# Side-chain swaps in a nanobody against a phage tail tube assembly chaperone

The target was the phage tail tube assembly chaperone from *Jeotgalibaca porci*.

Target sequence: MADTIKISLQKELGIKKDFEIKTSNRNIMKVTEMQLKMAQAEDTEGKTGIEIMKMSLEAIKANVDFLTDIFKLNKEQVGRLEDMDTTETTILVNRVFMRLMGNTDEEVEAIFAEPVEDGEEVGKE

Starting nanobody, numbered sequentially along the chain: EVQLQASGGGLVQPGGSLRLSCAASGIISRILAMSWYRQAPGKQREVVATINRKGVINYQDSVEGRFTISRDMAKNTVYLQMNSLKPEDTAVYFCNAIKLGRFMGYYWGQGTQVTVSS

Predicted complex (target, then binder):
Amino acid sequence: MADTIKISLQKELGIKKDFEIKTSNRNIMKVTEMQLKMAQAEDTEGKTGIEIMKMSLEAIKANVDFLTDIFKLNKEQVGRLEDMDTTETTILVNRVFMRLMGNTDEEVEAIFAEPVEDGEEVGKE
Amino acid sequence: EVQLQASGGGLVQPGGSLRLSCAASGIISRILAMSWYRQAPGKQREVVATINRKGVINYQDSVEGRFTISRDMAKNTVYLQMNSLKPEDTAVYFCNAIKLGRFMGYYWGQGTQVTVSS
């Protein structure tokens, strides 16, 4: 039986309850597809402006659809999700991925909570 | 984009040691963390060790005390020193980077096979 992880959406959507997400093959496949789609959307080499816009729209829609499905959000909550910026939704998808892959909540918060300046990289200190 | 090259796998007897390397190249700005993951046959890929941009390190419980992640800032390389290897450590090991971009995601290197045979 797949273990569960707990994820809070209070910061993002104002929802006070914690969500329990199974570390199932189904959920791993879903989040992996999202990571692939995001990586493809970052790749603009050789693309026209229209192609880039279409890829960006599809990535944004996919983020919303994935988060709606994995958290079983109702229509009002989806509306709040659609009011978030793309960086916020992308971070949330990655938080789900990291948690499903065994990273602790504290590690994930530390990675995404800190300011990132241009030129920062792993090992710079 | 960022490119990751993992190496150092091999065949070793139980109790042995291996050192994995993962060199990052290309557009390496805004990397938030680098990690080692592993995937045994028929199992899900799982995190083994992570070092974030501030040098904070986390390990999976089953490897803590036996594995050490480290980095060489000048070479943009992270290492995984694996000591006291056990048959259950047998897996393909992947290095990973989390990079901040428009659509942030995980970036993966090709895997390197580690086999611990009894």

Every structure and binding outcome described here was computed, and none was measured.

## 1. Position 30

The first design had tryptophan in place of Arg30, a CDR1 residue that lay against target Val116 and formed a salt bridge with Asp118. Under this swap, predicted binding was far worse. No reliable pose emerged, perhaps because a bulky, neutral ring could not replace a positive charge beside this acidic stretch. The starting nanobody remained the working design.

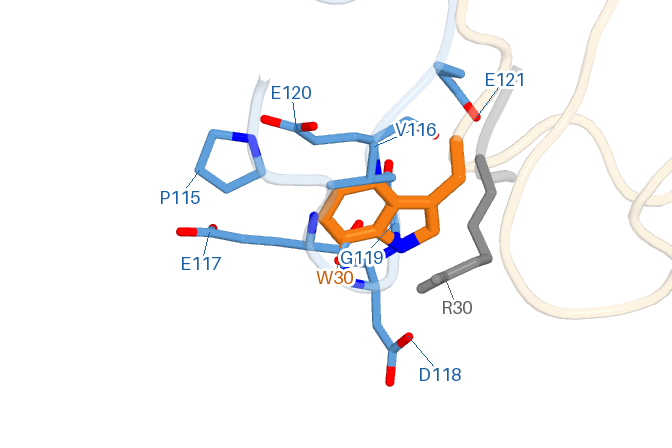
Tryptophan (orange) in place of Arg30 (gray), laid onto the earlier pose, with target residues including Val116 and Asp118 in blue. Dashes in these pictures mark polar contacts in a single prediction; the text follows the consensus of the predictions, so the two can differ.

## 2. Positions 58 and 106

This design had phenylalanine in place of both Asn58 in CDR2, which touched target Glu107, and Tyr106 in CDR3, which touched target Phe97 and Met98. Carrying both swaps, the nanobody improved in predicted binding and became the working design.

Phe58 spread across target Glu106, Glu107 and Ala110, while Phe106 added target Asn94 to its neighbours. Binder Gln44 lost a hydrogen bond, and Met104 left target Ile91 and Phe112. Broader nonpolar contact with the helices may have outweighed those losses, but this comparison could not apportion the credit.

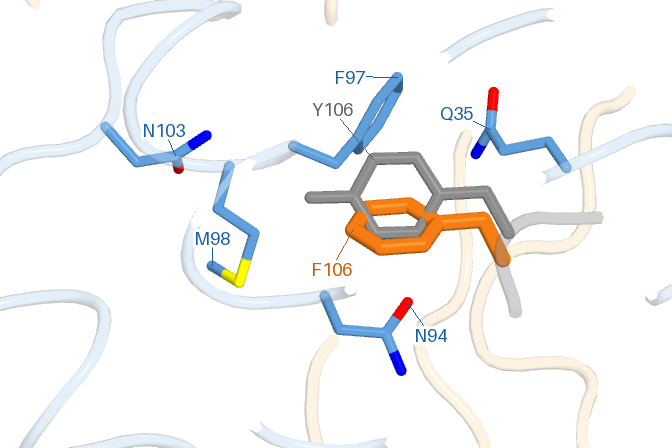
Phenylalanine in place of Tyr106, with target Asn94, Phe97 and Met98.

## 3. Position 104

Arginine was put in place of Met104 in CDR3, which now rested on target Met38, Ala39 and Glu42 and bonded through its backbone to Glu42. Introduced into the working design, the swap produced a large loss in modelled binding. The complex could not be placed with confidence; a charged group was probably hard to accommodate among partly nonpolar neighbours.

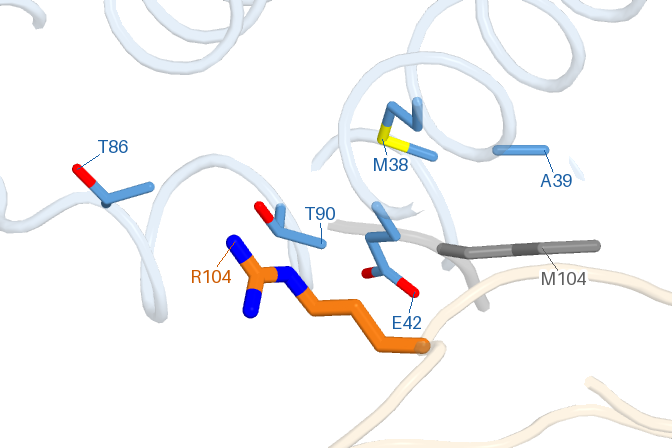
Arginine in place of Met104, with target Met38, Ala39 and Glu42.

## 4. Position 105

Histidine was tried in place of Gly105, a CDR3 residue that only grazed target Asn94. By the model's reckoning, the variant was a weaker binder than the working design. It adopted a different pose, with His105 against target Glu120, suggesting that the polar ring did not fit the earlier arrangement.

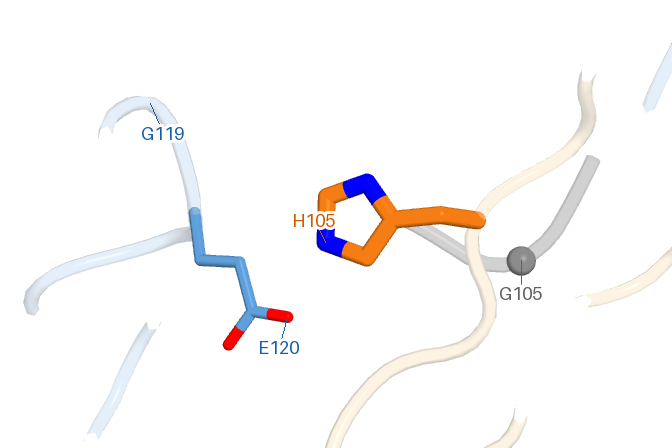
Histidine in place of Gly105, with target Gly119 and Glu120 and the old binder laid onto the new pose.

## 5. Position 58

Glutamate went in place of Phe58, whose ring covered target Glu106, Glu107 and Ala110. Due to this swap, the predicted interaction was severely undermined, and no dependable pose remained. Loss of the ring's packing was a likely cause, possibly compounded by repulsion from the target's glutamates.

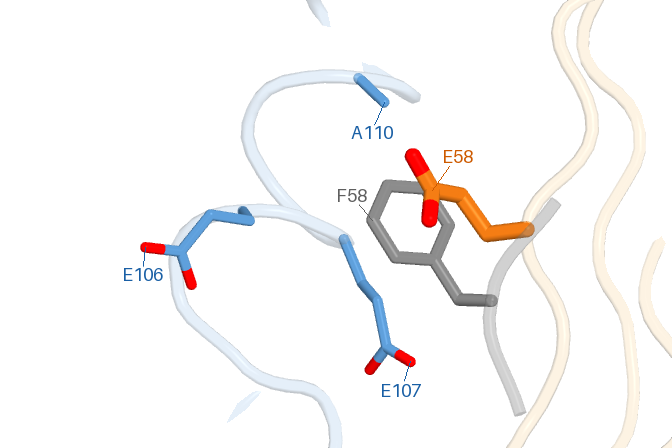
Glutamate in place of Phe58, with target Glu106, Glu107 and Ala110.

## 6. Position 102

Glutamine stood in place of Arg102 in CDR3, which hydrogen-bonded to target Ser56, to the backbone of Ala41 and, through its own backbone, to Glu42. Under this swap, computed binding was essentially unaffected, and arginine was retained. Gln102 made a backbone hydrogen bond to target Thr90, and binder Gln44 regained its bond to the backbone of target Thr23. The arginine's bonds therefore seemed replaceable.

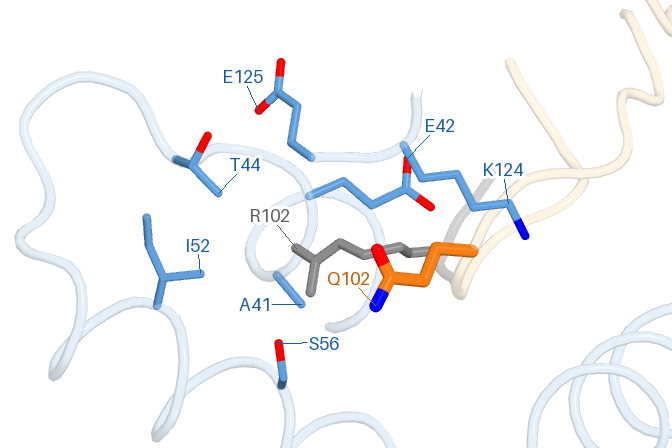
Glutamine in place of Arg102, with target Ala41, Glu42 and Ser56.

## 7. Position 58

Valine was put in place of Phe58, opposite target Glu106, Glu107 and Ala110. Carrying valine, the nanobody was greatly impaired in predicted binding relative to the working design, and its pose was uncertain. Nonpolar character alone was apparently insufficient: a short, branched side chain probably could not span the helix as the ring did.

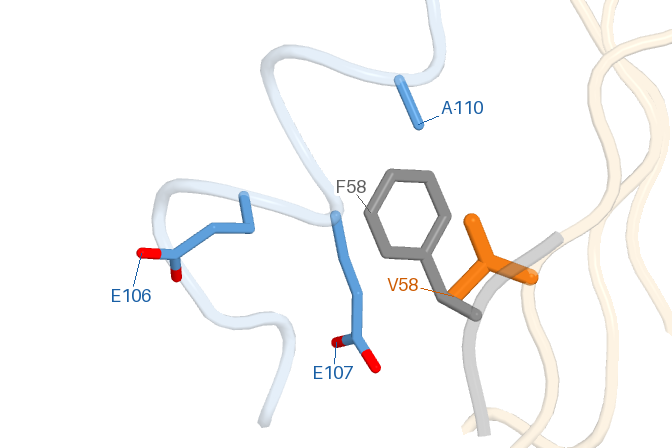
Valine in place of Phe58, with target Glu106, Glu107 and Ala110.

## 8. Position 100

This design had glycine in place of Leu100, a CDR3 residue resting on target Ile91. Introduced into the working design, glycine produced a large loss in expected binding and left no trustworthy pose. Removing the side chain took away its reach to the target and may also have loosened the loop.

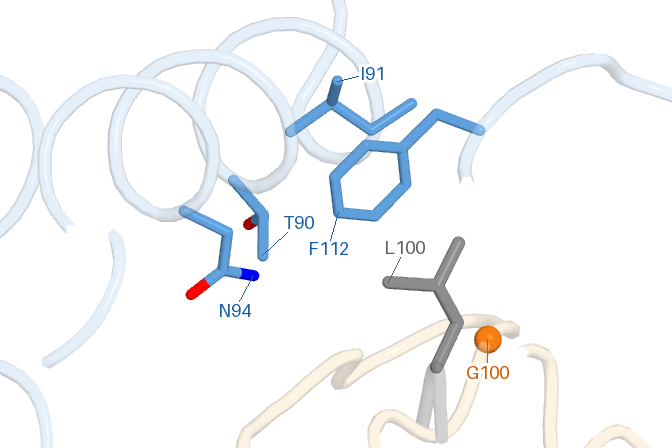
Glycine in place of Leu100, with target Thr90, Ile91 and Phe112.

## 9. Positions 32 and 105

Glutamate in place of Leu32 was combined with asparagine in place of Gly105. The CDR1 leucine had lain against target Ile111 and Phe112, while the glycine brushed target Asn94. By the model's reckoning, this variant bound far more weakly than the working design.

The pose shifted, leaving Glu32 with only target Phe112 and Asn105 scarcely reaching target Glu42. Despite some new contacts elsewhere, framework Tyr37 lost its packing on target Met101, and Val47 its backbone bond to that residue. A carboxylate on a hydrophobic patch was a plausible cause, although neither swap was tested alone.

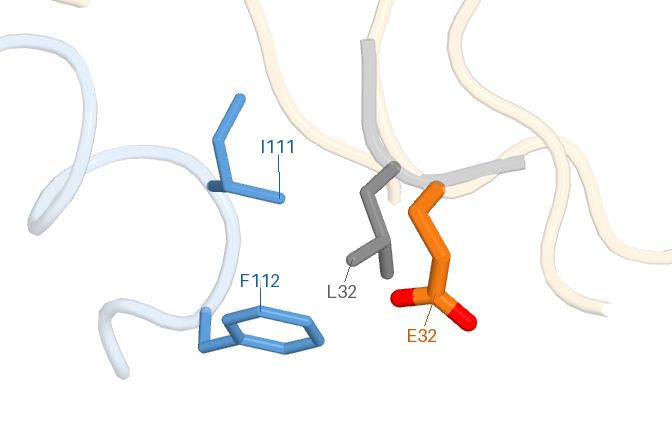
Glutamate in place of Leu32, with target Ile111 and Phe112.

## 10. Position 100

Arginine was tried in place of Leu100, the neighbour of target Ile91. Due to this swap, the modelled interaction was reinforced, and the variant became the working design.

Arg100 hydrogen-bonded to the backbone of target Glu114. Binder Met104 also settled against target Thr90 and Ile91, with a backbone bond to Asn94. A long side chain with a polar tip probably suited a site within reach of exposed target backbone.

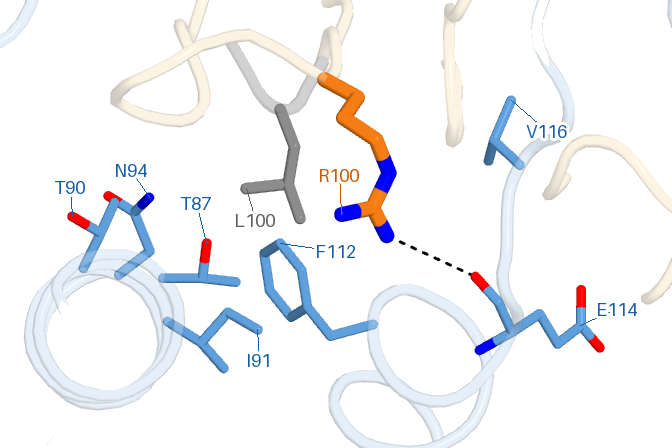
Arginine in place of Leu100, with target Ile91, Glu114 and Val116.

## 11. Positions 104 and 106

Valine in place of Met104 accompanied arginine in place of Phe106. The methionine had contacted target Thr90, Ile91 and Asn94, and the phenylalanine target Gln35, Asn94, Phe97 and Met98. Under these swaps, predicted binding was about the same, and neither was kept.

Val104 touched target Thr90, Asn94 and Phe112. Arg106 still lay along target Phe97 and Met98 while hydrogen-bonding to Gln35 and Asn94. Its long stem may have stood in for the ring, though the swaps could also have offset each other.

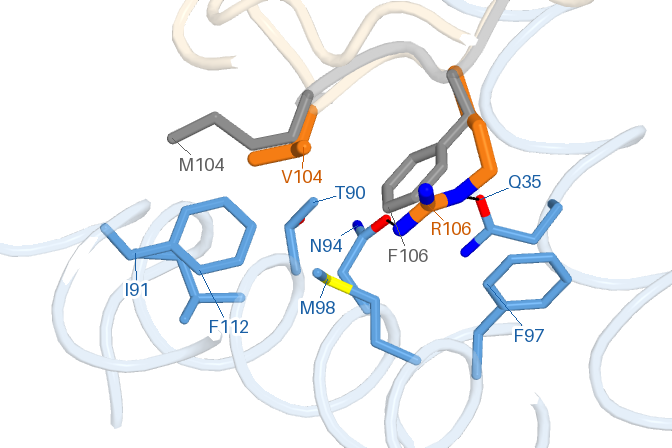
Valine in place of Met104 and arginine in place of Phe106, with target Gln35, Thr90, Asn94 and Phe97.

## 12. Positions 98 and 106

Valine went in place of Ile98, a CDR3 residue touching target Met98, Ile111 and Phe112, and serine in place of Phe106, which covered target Gln35, Asn94, Phe97 and Met98. Carrying both, the nanobody was severely impaired in computed binding.

Val98 retained only target Phe112, Ser106 made glancing contacts, and binder Phe58 lost touch with target Glu106. Shortening both side chains probably left the hydrophobic surface around target Met98 poorly covered.

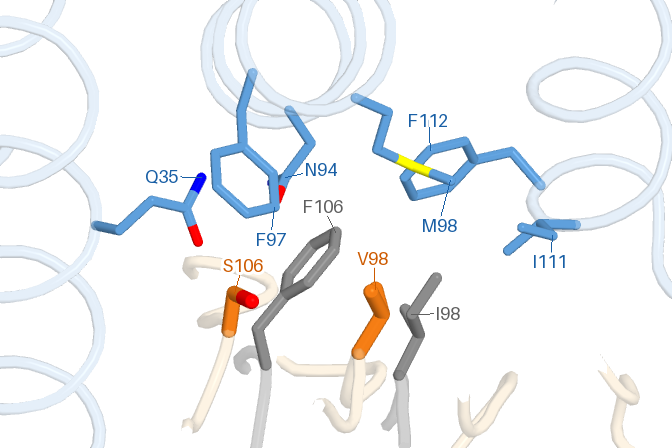
Valine in place of Ile98 and serine in place of Phe106, with target Phe97, Met98, Ile111 and Phe112.

## 13. Position 106

Tyrosine in place of Phe106 restored the starting residue opposite target Gln35, Asn94, Phe97 and Met98. Introduced into the working design, it produced a loss in predicted binding. The ring kept the same neighbours, so the contacts did not explain the result. The hydroxyl may have been partly buried without a hydrogen-bonding partner.

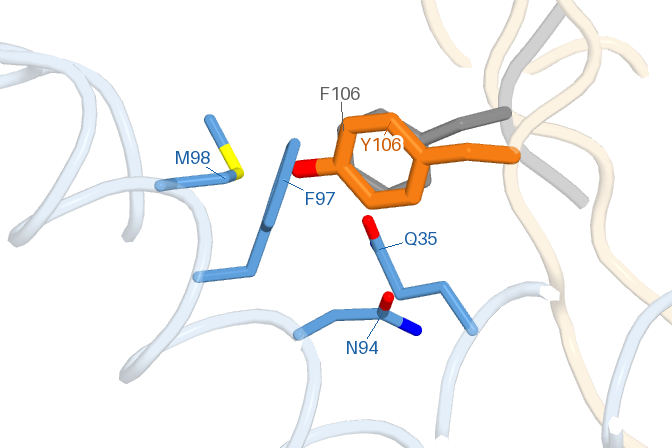
Tyrosine in place of Phe106, with target Gln35, Asn94, Phe97 and Met98.

## 14. Positions 58 and 103

Lysine in place of Phe58 was paired with tyrosine in place of Phe103. The first ring had covered target Glu106, Glu107 and Ala110; the second, in CDR3, sat among target Met38, Ala41, Ser56, Ala59, Ile60 and Thr86. By the model's reckoning, the variant was a weaker binder than the working design.

Lys58 touched only target Glu107. Tyr103 gained a hydrogen bond to target Ser56 and packing on Glu42 but lost Met38 and Ile60, and binder Asn52, Lys54 and Arg102 lost polar contacts. Reduced nonpolar packing at either site could have been responsible.

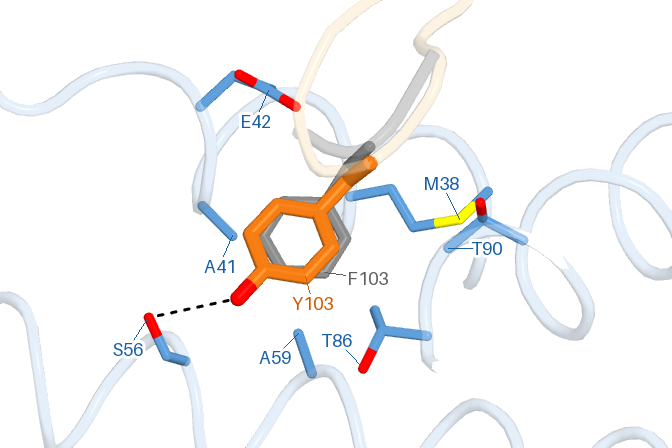
Tyrosine in place of Phe103, with target Met38, Glu42, Ser56 and Ala59.

## 15. Position 54

Arginine stood in place of Lys54, a CDR2 residue salt-bridged to target Glu114. The swap left the predicted interaction essentially undisturbed and was not carried forward. Arg54 kept the same packing and salt bridge, suggesting that either positive side chain served.

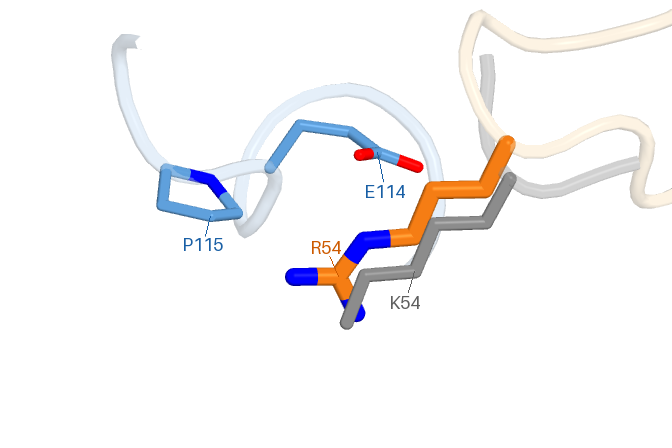
Arginine in place of Lys54, with target Glu114 and Pro115.

## 16. Position 105

Valine was put in place of Gly105, which by now had no consistent contact with the target. Under this swap, modelled binding was better, and the variant became the working design.

Val105 nestled against target Ala39 and Glu42, and binder Phe103 also gained packing on Glu42, although binder Lys54 lost its salt bridge. A compact nonpolar group probably filled space that glycine left empty, where histidine had seemed too large or too polar.

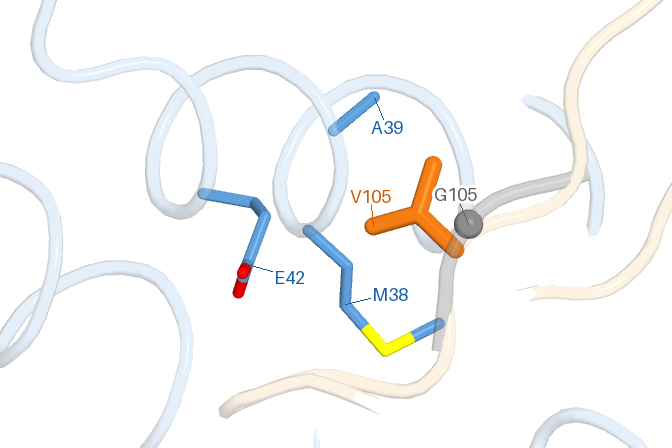
Valine in place of Gly105, with target Met38, Ala39 and Glu42.

## 17. Position 100

Glutamine was tried in place of Arg100, which in this working design merely brushed target Thr87. Carrying glutamine, the nanobody was about unchanged in predicted binding, and arginine stayed.

Gln100 lay against target Pro115 and Val116 and hydrogen-bonded to the latter's backbone, while binder Arg30 engaged target Val116 and Asp118. Length and a polar tip thus seemed to matter more here than positive charge.

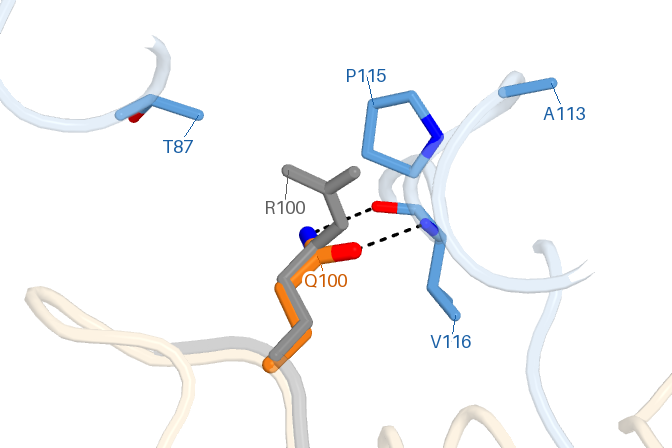
Glutamine in place of Arg100, with target Thr87, Pro115 and Val116.

## 18. Positions 55 and 104

Phenylalanine in place of Gly55 came with leucine in place of Met104. The CDR2 glycine had no regular partner, whereas the methionine contacted target Thr90, Ile91 and Asn94. Introduced into the working design, the pair produced a loss in computed binding.

Phe55 found no lasting contact. Leu104 kept the methionine's partners and added target Phe112, while binder Phe103 traded packing on target Glu42 for Thr90. These contacts offered no clear explanation, and neither swap could be blamed alone.

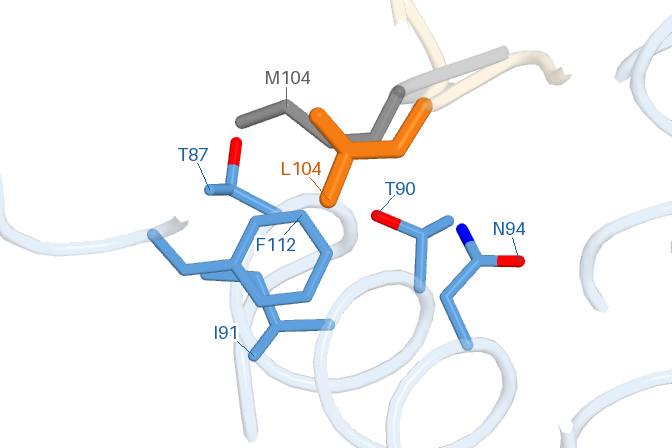
Leucine in place of Met104, with target Thr90, Ile91, Asn94 and Phe112.

## The resulting nanobody

Design 16 was the best overall, with a confidently modelled interface and far better predicted binding than the start. It carried phenylalanine in place of Asn58 and Tyr106, arginine in place of Leu100, and valine in place of Gly105.

Final sequence: EVQLQASGGGLVQPGGSLRLSCAASGIISRILAMSWYRQAPGKQREVVATINRKGVIFYQDSVEGRFTISRDMAKNTVYLQMNSLKPEDTAVYFCNAIKRGRFMVFYWGQGTQVTVSS

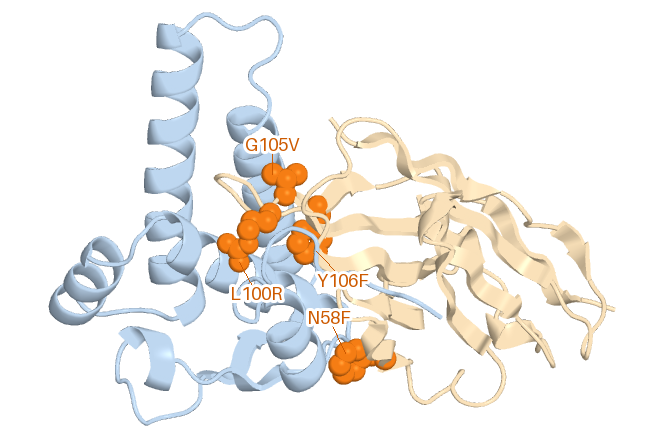
The whole final complex, with the target in pale blue, the binder in pale orange and side chains differing from the start as orange spheres.

## What the target wanted from a binder

The predictions favoured close nonpolar coverage of the target's helices, chiefly by CDR3. Binder Phe103 sat among target Met38, Ala59 and Ile60, compact Val105 against target Ala39, and Met104 against target Thr90 and Ile91. Binder position 106 covered target Phe97 and Met98, with phenylalanine preferred to tyrosine and arginine tolerated alongside Val104. Binder Leu32 and Ile98 supplied aliphatic contact with target Phe112, while framework Tyr37 and Val47 held target Met101.

Elsewhere on the binder, the predictions favoured a broad ring at position 58, despite its acidic neighbours, and a long hydrogen-bonding side chain at 100. They also favoured keeping Arg30 over tryptophan, whereas positions 54 and 102 each accepted another polar residue.

The single swaps to avoid included glutamate or valine at 58, glycine at 100, arginine at 104 and histidine at 105. Paired swaps argued, less decisively, against a negative charge at 32, a ring hydroxyl at 103, and shortening 98 and 106 together.